Mutating a minibinder against a Parvibaculum host attachment protein

Target sequence: MKPPHIWIVVADGETARFFSAHGRTAKLDPGVPYELRMINPPSREQGTERPGRGHESVGQLRHSVQPRVDPHREAKRTFAEEIAELLYGKTREDAFDELIIAAPPKMLGDLRDALDEKTKERVKAELHKDLTKLTPVELHAYLTAELWR

Starting binder, 69 residues: GPSEEDIETFFALAALLARLLEEGASESLRIEIARALMENRERFREFYEEDPEAARILEAAERIFEENQ

The target is a host attachment protein from Parvibaculum, or possibly one domain of it. Its site combines a largely nonpolar patch (L134, A141, Y142, A145) with charged residues (K129, E138, E146), and two binder helices lie against it. All structures and binding outcomes here are computed, and none is measured. Mutations are always in the binder, and each variant is made from the working design, meaning the best so far.

True or false: A12S with R35Y strengthens binding.

Prediction: False; binding weakens. Binder position 12 only grazes target V137 and A141 either way, but Y35 gives up the arginine's salt bridge to target E146, and binder E32 loses its hydrogen bond to target Y142. These losses may explain the decline, and the starting design stays.

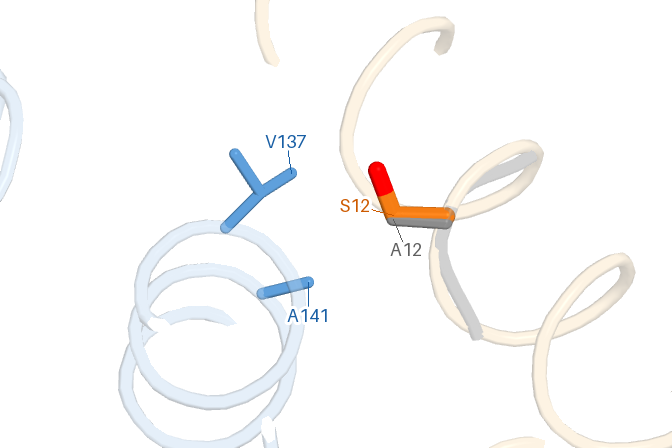
A12S beside target V137 and A141, with the old side chain gray, the new one orange and target residues blue. Here and below, any dashes link polar atoms that lie close in one sampled model; the text follows the consensus of the predictions, so the two can differ.

What's the binding verdict on E32D with A36R?

Prediction: Favorable, with stronger binding. The shorter D32 still touches target K129 and hydrogen-bonds to target Y142. R36 trades alanine's contact with that tyrosine for a salt bridge to target E146, taking over from binder R35. The binder also shifts, bringing its T9 and F10 against target W148 and its L29 against target L131. Neither mutation can be credited alone, and both enter the working design.

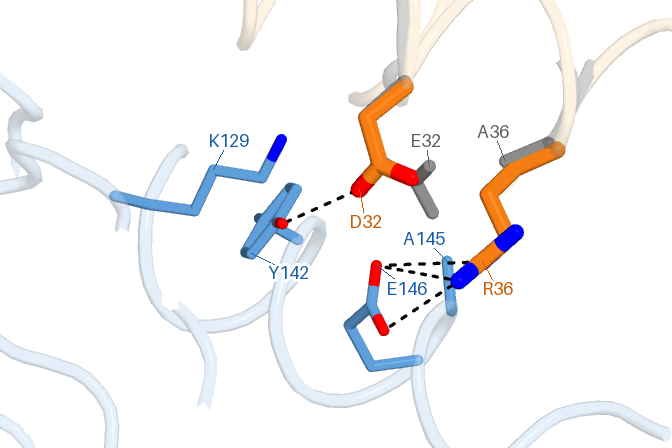
E32D and A36R near target K129, Y142, A145 and E146, with the old binder laid onto the new pose.

Does binding go down after S3G with L29R?

Prediction: Yes, steeply, and no reliable bound arrangement emerges. In the working design, S3 hydrogen-bonds to target K27, and L29 rests on target L131 and Y142. Placing a charge in that nonpolar contact is probably costly. Both mutations are dropped.

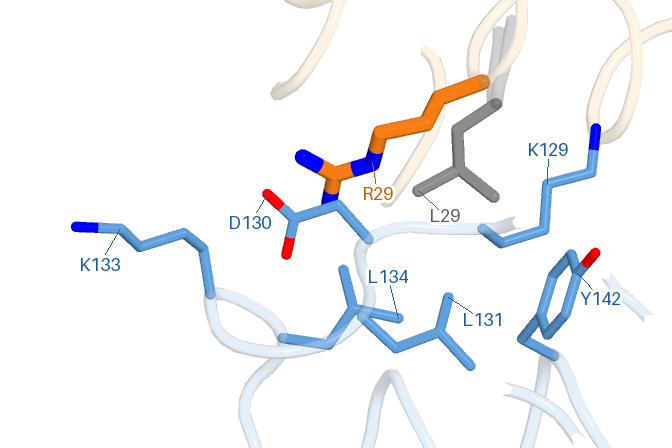
L29R, overlaid on the earlier pose, near target K129, L131, L134 and Y142.

Is the effect of D6S with F44K on affinity enhancing, neutral or detrimental?

Prediction: Detrimental. Binder D6 only brushes the target, whereas binder F44 lies against target W148. Neither replacement holds a contact, and binder T9 and F10 also leave that tryptophan. Lost aromatic packing is a plausible cause, and the working design stands.

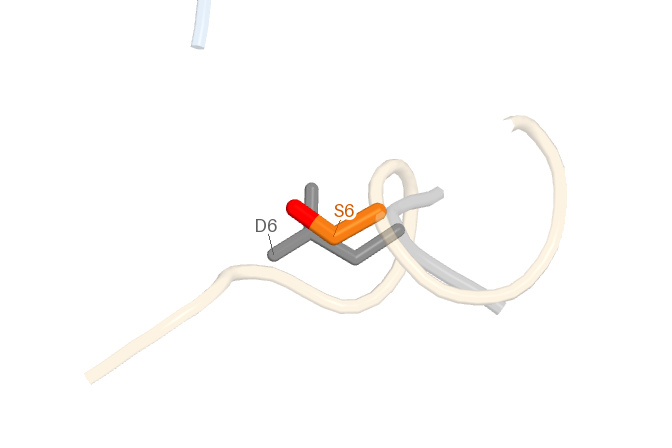
D6S, with the old binder laid onto the new pose and no target residue close enough to draw.

True or false: L16K with R19Y strengthens binding.

Prediction: False; binding becomes much weaker, and the binder cannot be placed with confidence. On its first helix, L16 ordinarily covers target L134 and E138, while R19 forms a salt bridge with that glutamate. The new lysine apparently cannot make up for removing both a hydrophobic contact and the original charge pair. Neither mutation is kept.

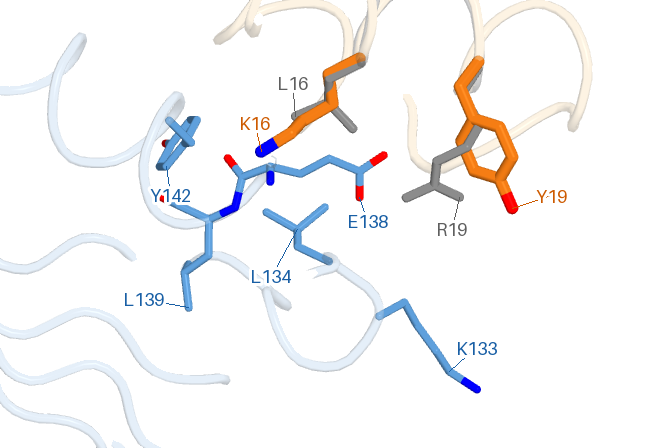
L16K and R19Y, overlaid on the earlier pose, near target L134, E138 and Y142.

What's the binding verdict on L13W with R43M?

Prediction: Strongly unfavorable, with no dependable model of the complex. Binder L13 fits against target Y142 and A145, while binder R43 merely skims target W148. Tryptophan may be too large for the leucine's place, though the two effects are not separated. The variant is set aside.

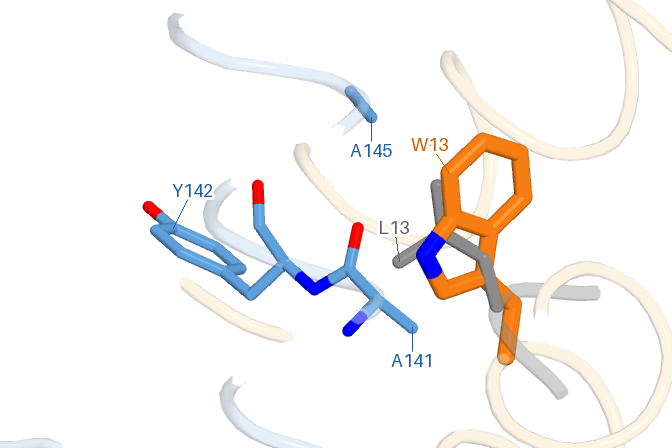
L13W beside target A141, Y142 and A145.

After R19A with S28D, does binding fall?

Prediction: Yes, a long way, leaving the binder's position uncertain. Alanine cannot make the salt bridge to target E138, and the serine that hydrogen-bonds to target K129 is replaced too. Since aspartate could in principle pair with lysine, losing the arginine seems the likelier cause. Neither change carries forward.

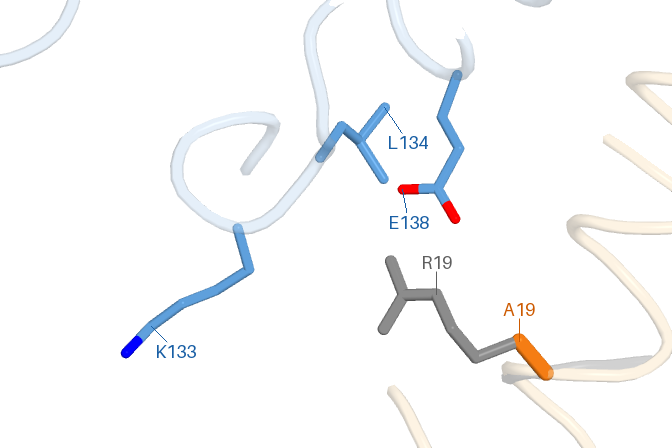
R19A, overlaid on the earlier pose, near target K133, L134 and E138.

How would you classify L16F with I33R: enhancing, neutral or detrimental?

Prediction: Severely detrimental, with no trustworthy placement. Binder L16 meets target L134 and E138, and binder I33 meets target Y142. A rigid ring may crowd the first spot, and a charge may suit the second poorly. The working design is unchanged.

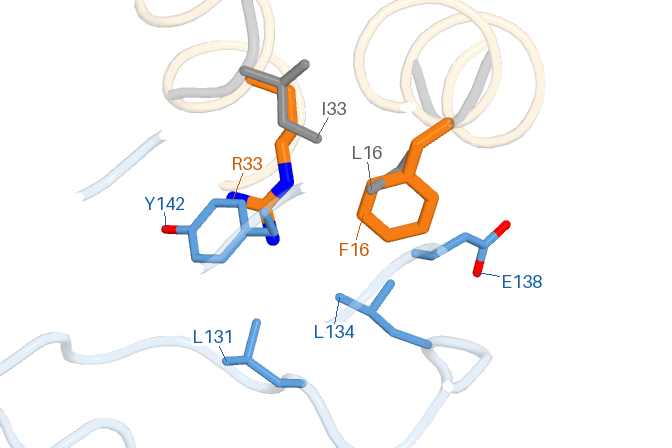
L16F and I33R, overlaid on the earlier pose, near target L131, L134, E138 and Y142.

True or false: S3Y with F44L strengthens binding.

Prediction: False; binding is weaker. Y3, in a binder loop, lacks the serine's hydrogen bond to target K27. L44 loses the phenylalanine's contact with target W148, which also parts from binder T9, F10 and N40. Hydrophobic character alone seems insufficient to hold that contact, and the pair is discarded.

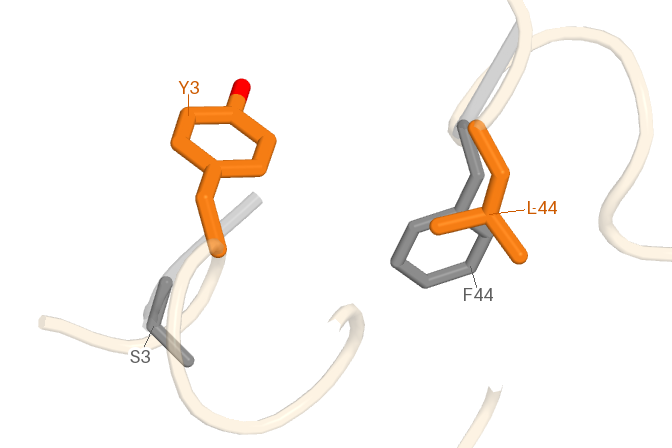
S3Y and F44L, with the old binder laid onto the new pose and no target residue close enough to draw.

What's the binding verdict on E27P with R36L?

Prediction: Indifferent, with no real change. Binder position 27 has no lasting contact either way. L36 replaces the salt bridge with packing against target Y142, A145 and E146, while binder R35 resumes pairing with that glutamate. These gains may offset the first helix's lost contacts with target Y142 and W148. The working design keeps E27 and R36.

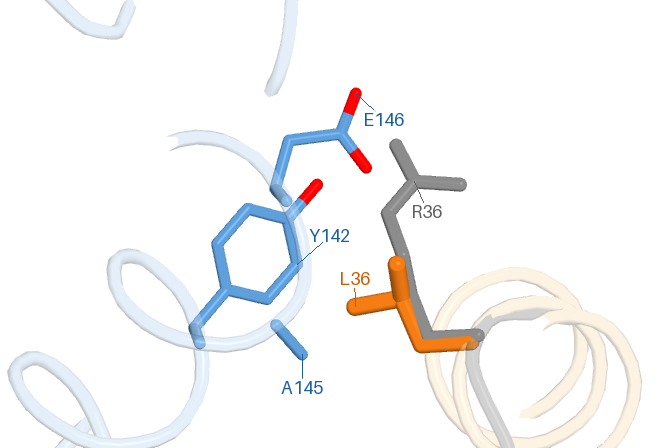
R36L near target Y142, A145 and E146, with the old binder laid onto the new pose.

Does binding go down after E5N with L29A?

Prediction: Yes, sharply, and the complex has no convincing geometry. Binder E5 hardly reaches target K27, so suspicion falls on trimming binder L29, which contacts target L131 and Y142. Variants with arginine and alanine here both fare badly, suggesting a need for nonpolar bulk. E5 and L29 stay in the binder.

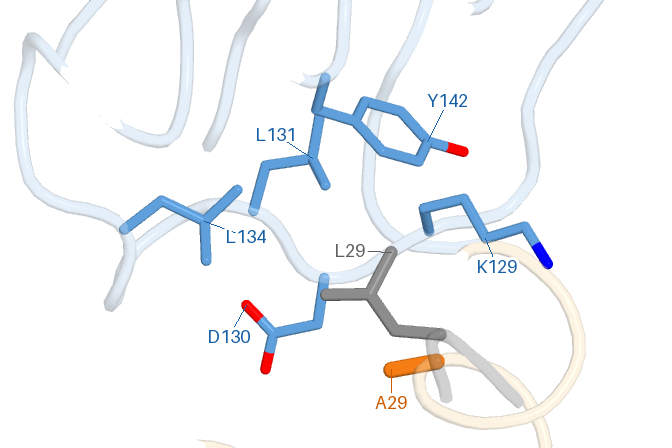
L29A, overlaid on the earlier pose, near target K129, L131, L134 and Y142.

Is R19V with F44W enhancing, neutral or detrimental for affinity?

Prediction: Highly detrimental, with the binding mode unresolved. Valine cannot reproduce the salt bridge to target E138. Enlarging binder F44 might also disturb its fit against target W148. The variant is rejected.

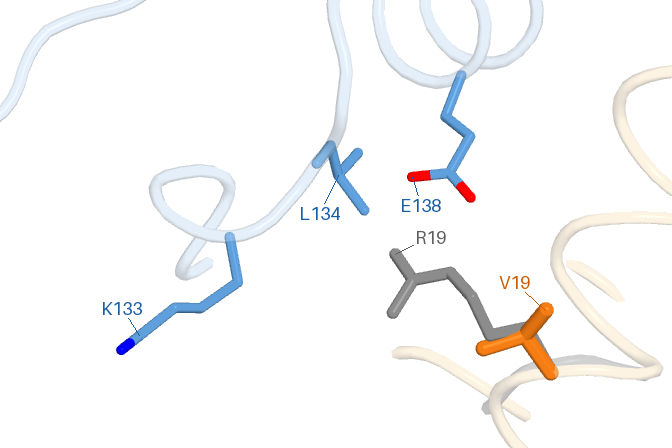
R19V, overlaid on the earlier pose, near target K133, L134 and E138.

True or false: S3E with N40I strengthens binding.

Prediction: False; binding declines. E3 loses the hydrogen bond to target K27, and I40 loses contact with target W148, as do binder T9 and F10. Gains elsewhere, including a salt bridge from binder D32 to target K129, apparently do not compensate. Neither mutation is adopted.

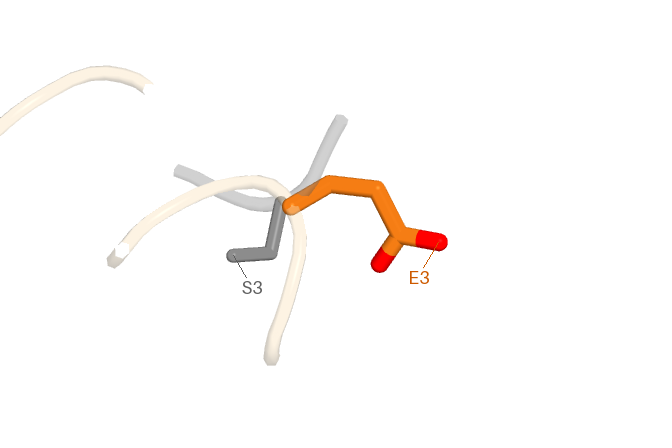
S3E, with the old binder laid onto the new pose and no target residue close enough to draw.

What's the binding verdict on D6M with R19K?

Prediction: Indifferent; binding stays about level. K19 preserves the salt bridge to target E138, and M6 settles against target W148, which the aspartate only grazes. This suggests that positive charge matters more at binder position 19 than arginine's particular shape. The working design remains as it is.

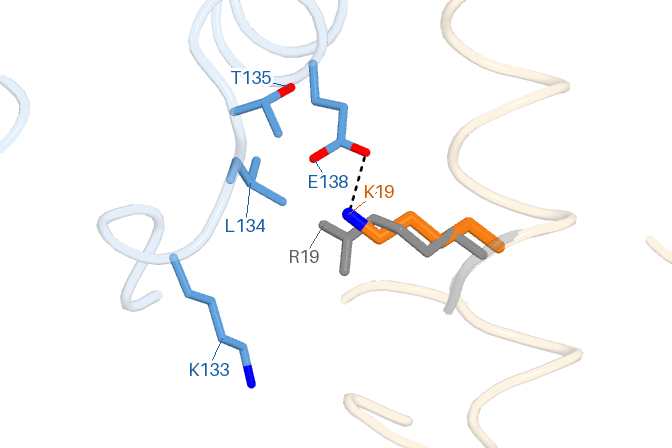
R19K beside target K133, L134, T135 and E138.

After S3P with I33F, does binding fall?

Prediction: Yes, greatly, and no credible docked structure results. Proline lacks serine's hydrogen-bonding groups at the position that meets target K27, and phenylalanine may overfill the space where binder I33 touches target Y142. Either could be responsible, and both are dropped.

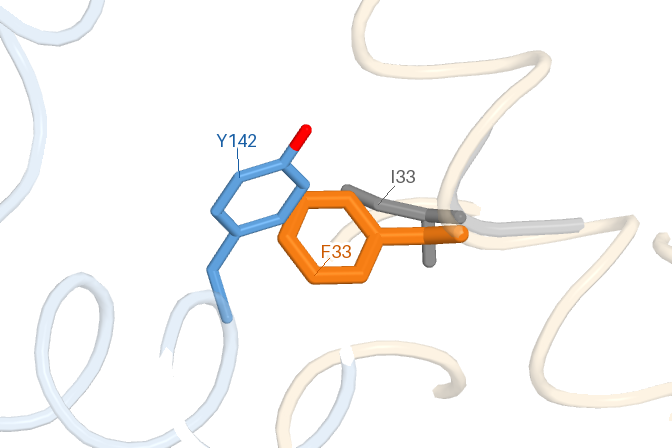
I33F, overlaid on the earlier pose, near target Y142.

How would you classify S28E with R36W: enhancing, neutral or detrimental?

Prediction: Enhancing. E28 lies against target K129 in place of serine's hydrogen bond, and binder D32 gains a salt bridge to that lysine. W36 exchanges the salt bridge with target E146 for contact with target A145, whose small side chain may leave room for a broad ring. Binder E5 reaches target T25, although the first helix loses contacts with target Y142 and W148. Better charge matching and nonpolar burial may both contribute, and the pair joins the working design.

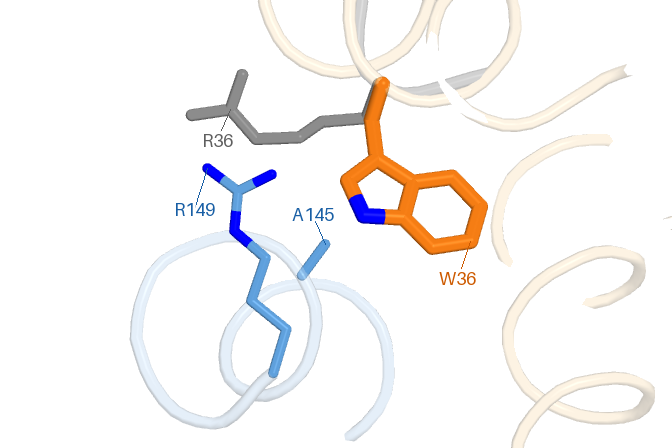
R36W near target A145 and R149, with the old binder laid onto the new pose.

True or false: L16I with R19V strengthens binding.

Prediction: False; binding is far weaker, with no reliable orientation. Binder R19 now hydrogen-bonds to the backbone of target K133 as well as pairing with target E138, and valine's side chain can do neither. Isoleucine's different branching may also fit target L134 less well. Neither is retained.

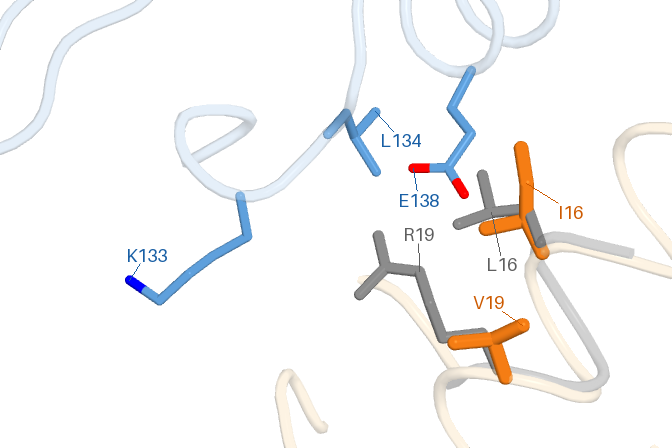
L16I and R19V beside target K133, L134 and E138.

What's the binding verdict on T9R with R19V?

Prediction: Very unfavorable, and the bound structure is uncertain. Arginine may crowd target A141 and T144, where binder T9 sits. However, R19V again removes the partner of target E138, which could account for the drop by itself. The working design stands.

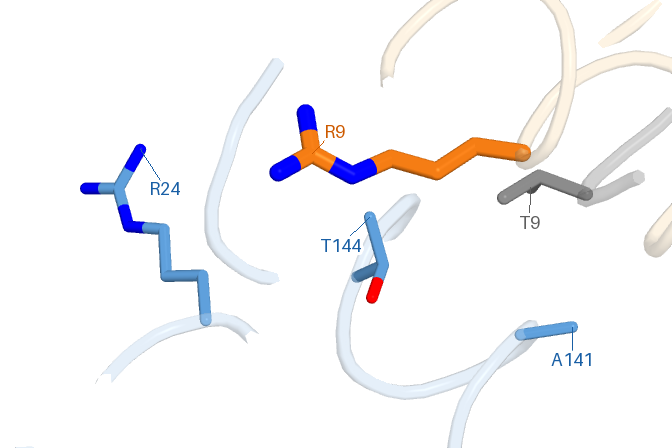
T9R beside target R24, A141 and T144.

Does binding go down after R19N with W36F?

Prediction: Yes, by a wide margin. F36 keeps contact with target A145 and adds target W148, but N19 only brushes target E138, losing both the salt bridge and the hydrogen bond to target K133. The missing charge is again the likelier explanation, and the variant is discarded.

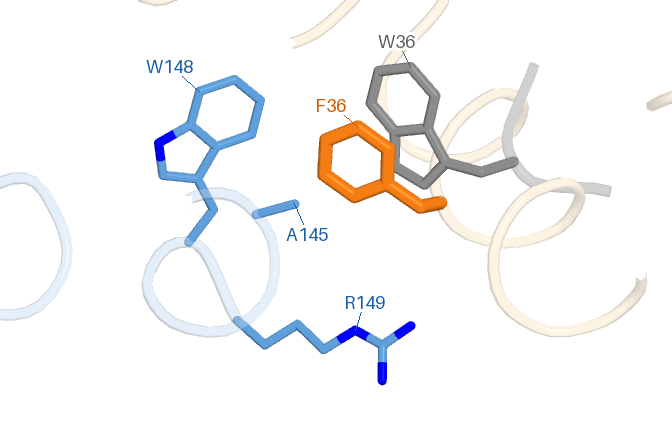
W36F beside target A145, W148 and R149.

The best design overall carries S28E, E32D and A36W relative to the start. It is predicted to bind far better than the starting binder, with a confidently modelled interface.

Final sequence: GPSEEDIETFFALAALLARLLEEGASEELRIDIARWLMENRERFREFYEEDPEAARILEAAERIFEENQ

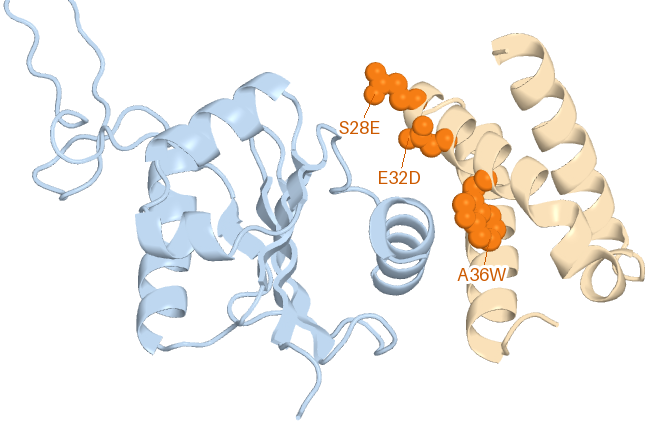
The final complex, with the target pale blue, the binder pale orange and side chains that differ from the start as orange spheres.

On the binder's first helix, the predictions favor a long, positively charged side chain at position 19, arginine or lysine, facing target E138. Every variant without that charge fares much worse, although each carries a second mutation. They also favor keeping a compact T9 against target A141 and T144, and leucines at binder positions 13 and 16 against target A141 and L134, respectively.

On the second helix, the predictions favor leucine at 29 against target L131 and Y142, acidic residues at 28 and 32 around target K129, and a hydrogen bond from binder D32 to target Y142. Binder position 36 appears more tolerant, accepting arginine or leucine, with tryptophan over target A145 in the best combination. The changes to avoid, as far as paired mutations can show, are neutralizing binder position 19, shrinking 29, and putting charges or bulky rings in place of the aliphatic side chains at 13, 16, 29 and 33.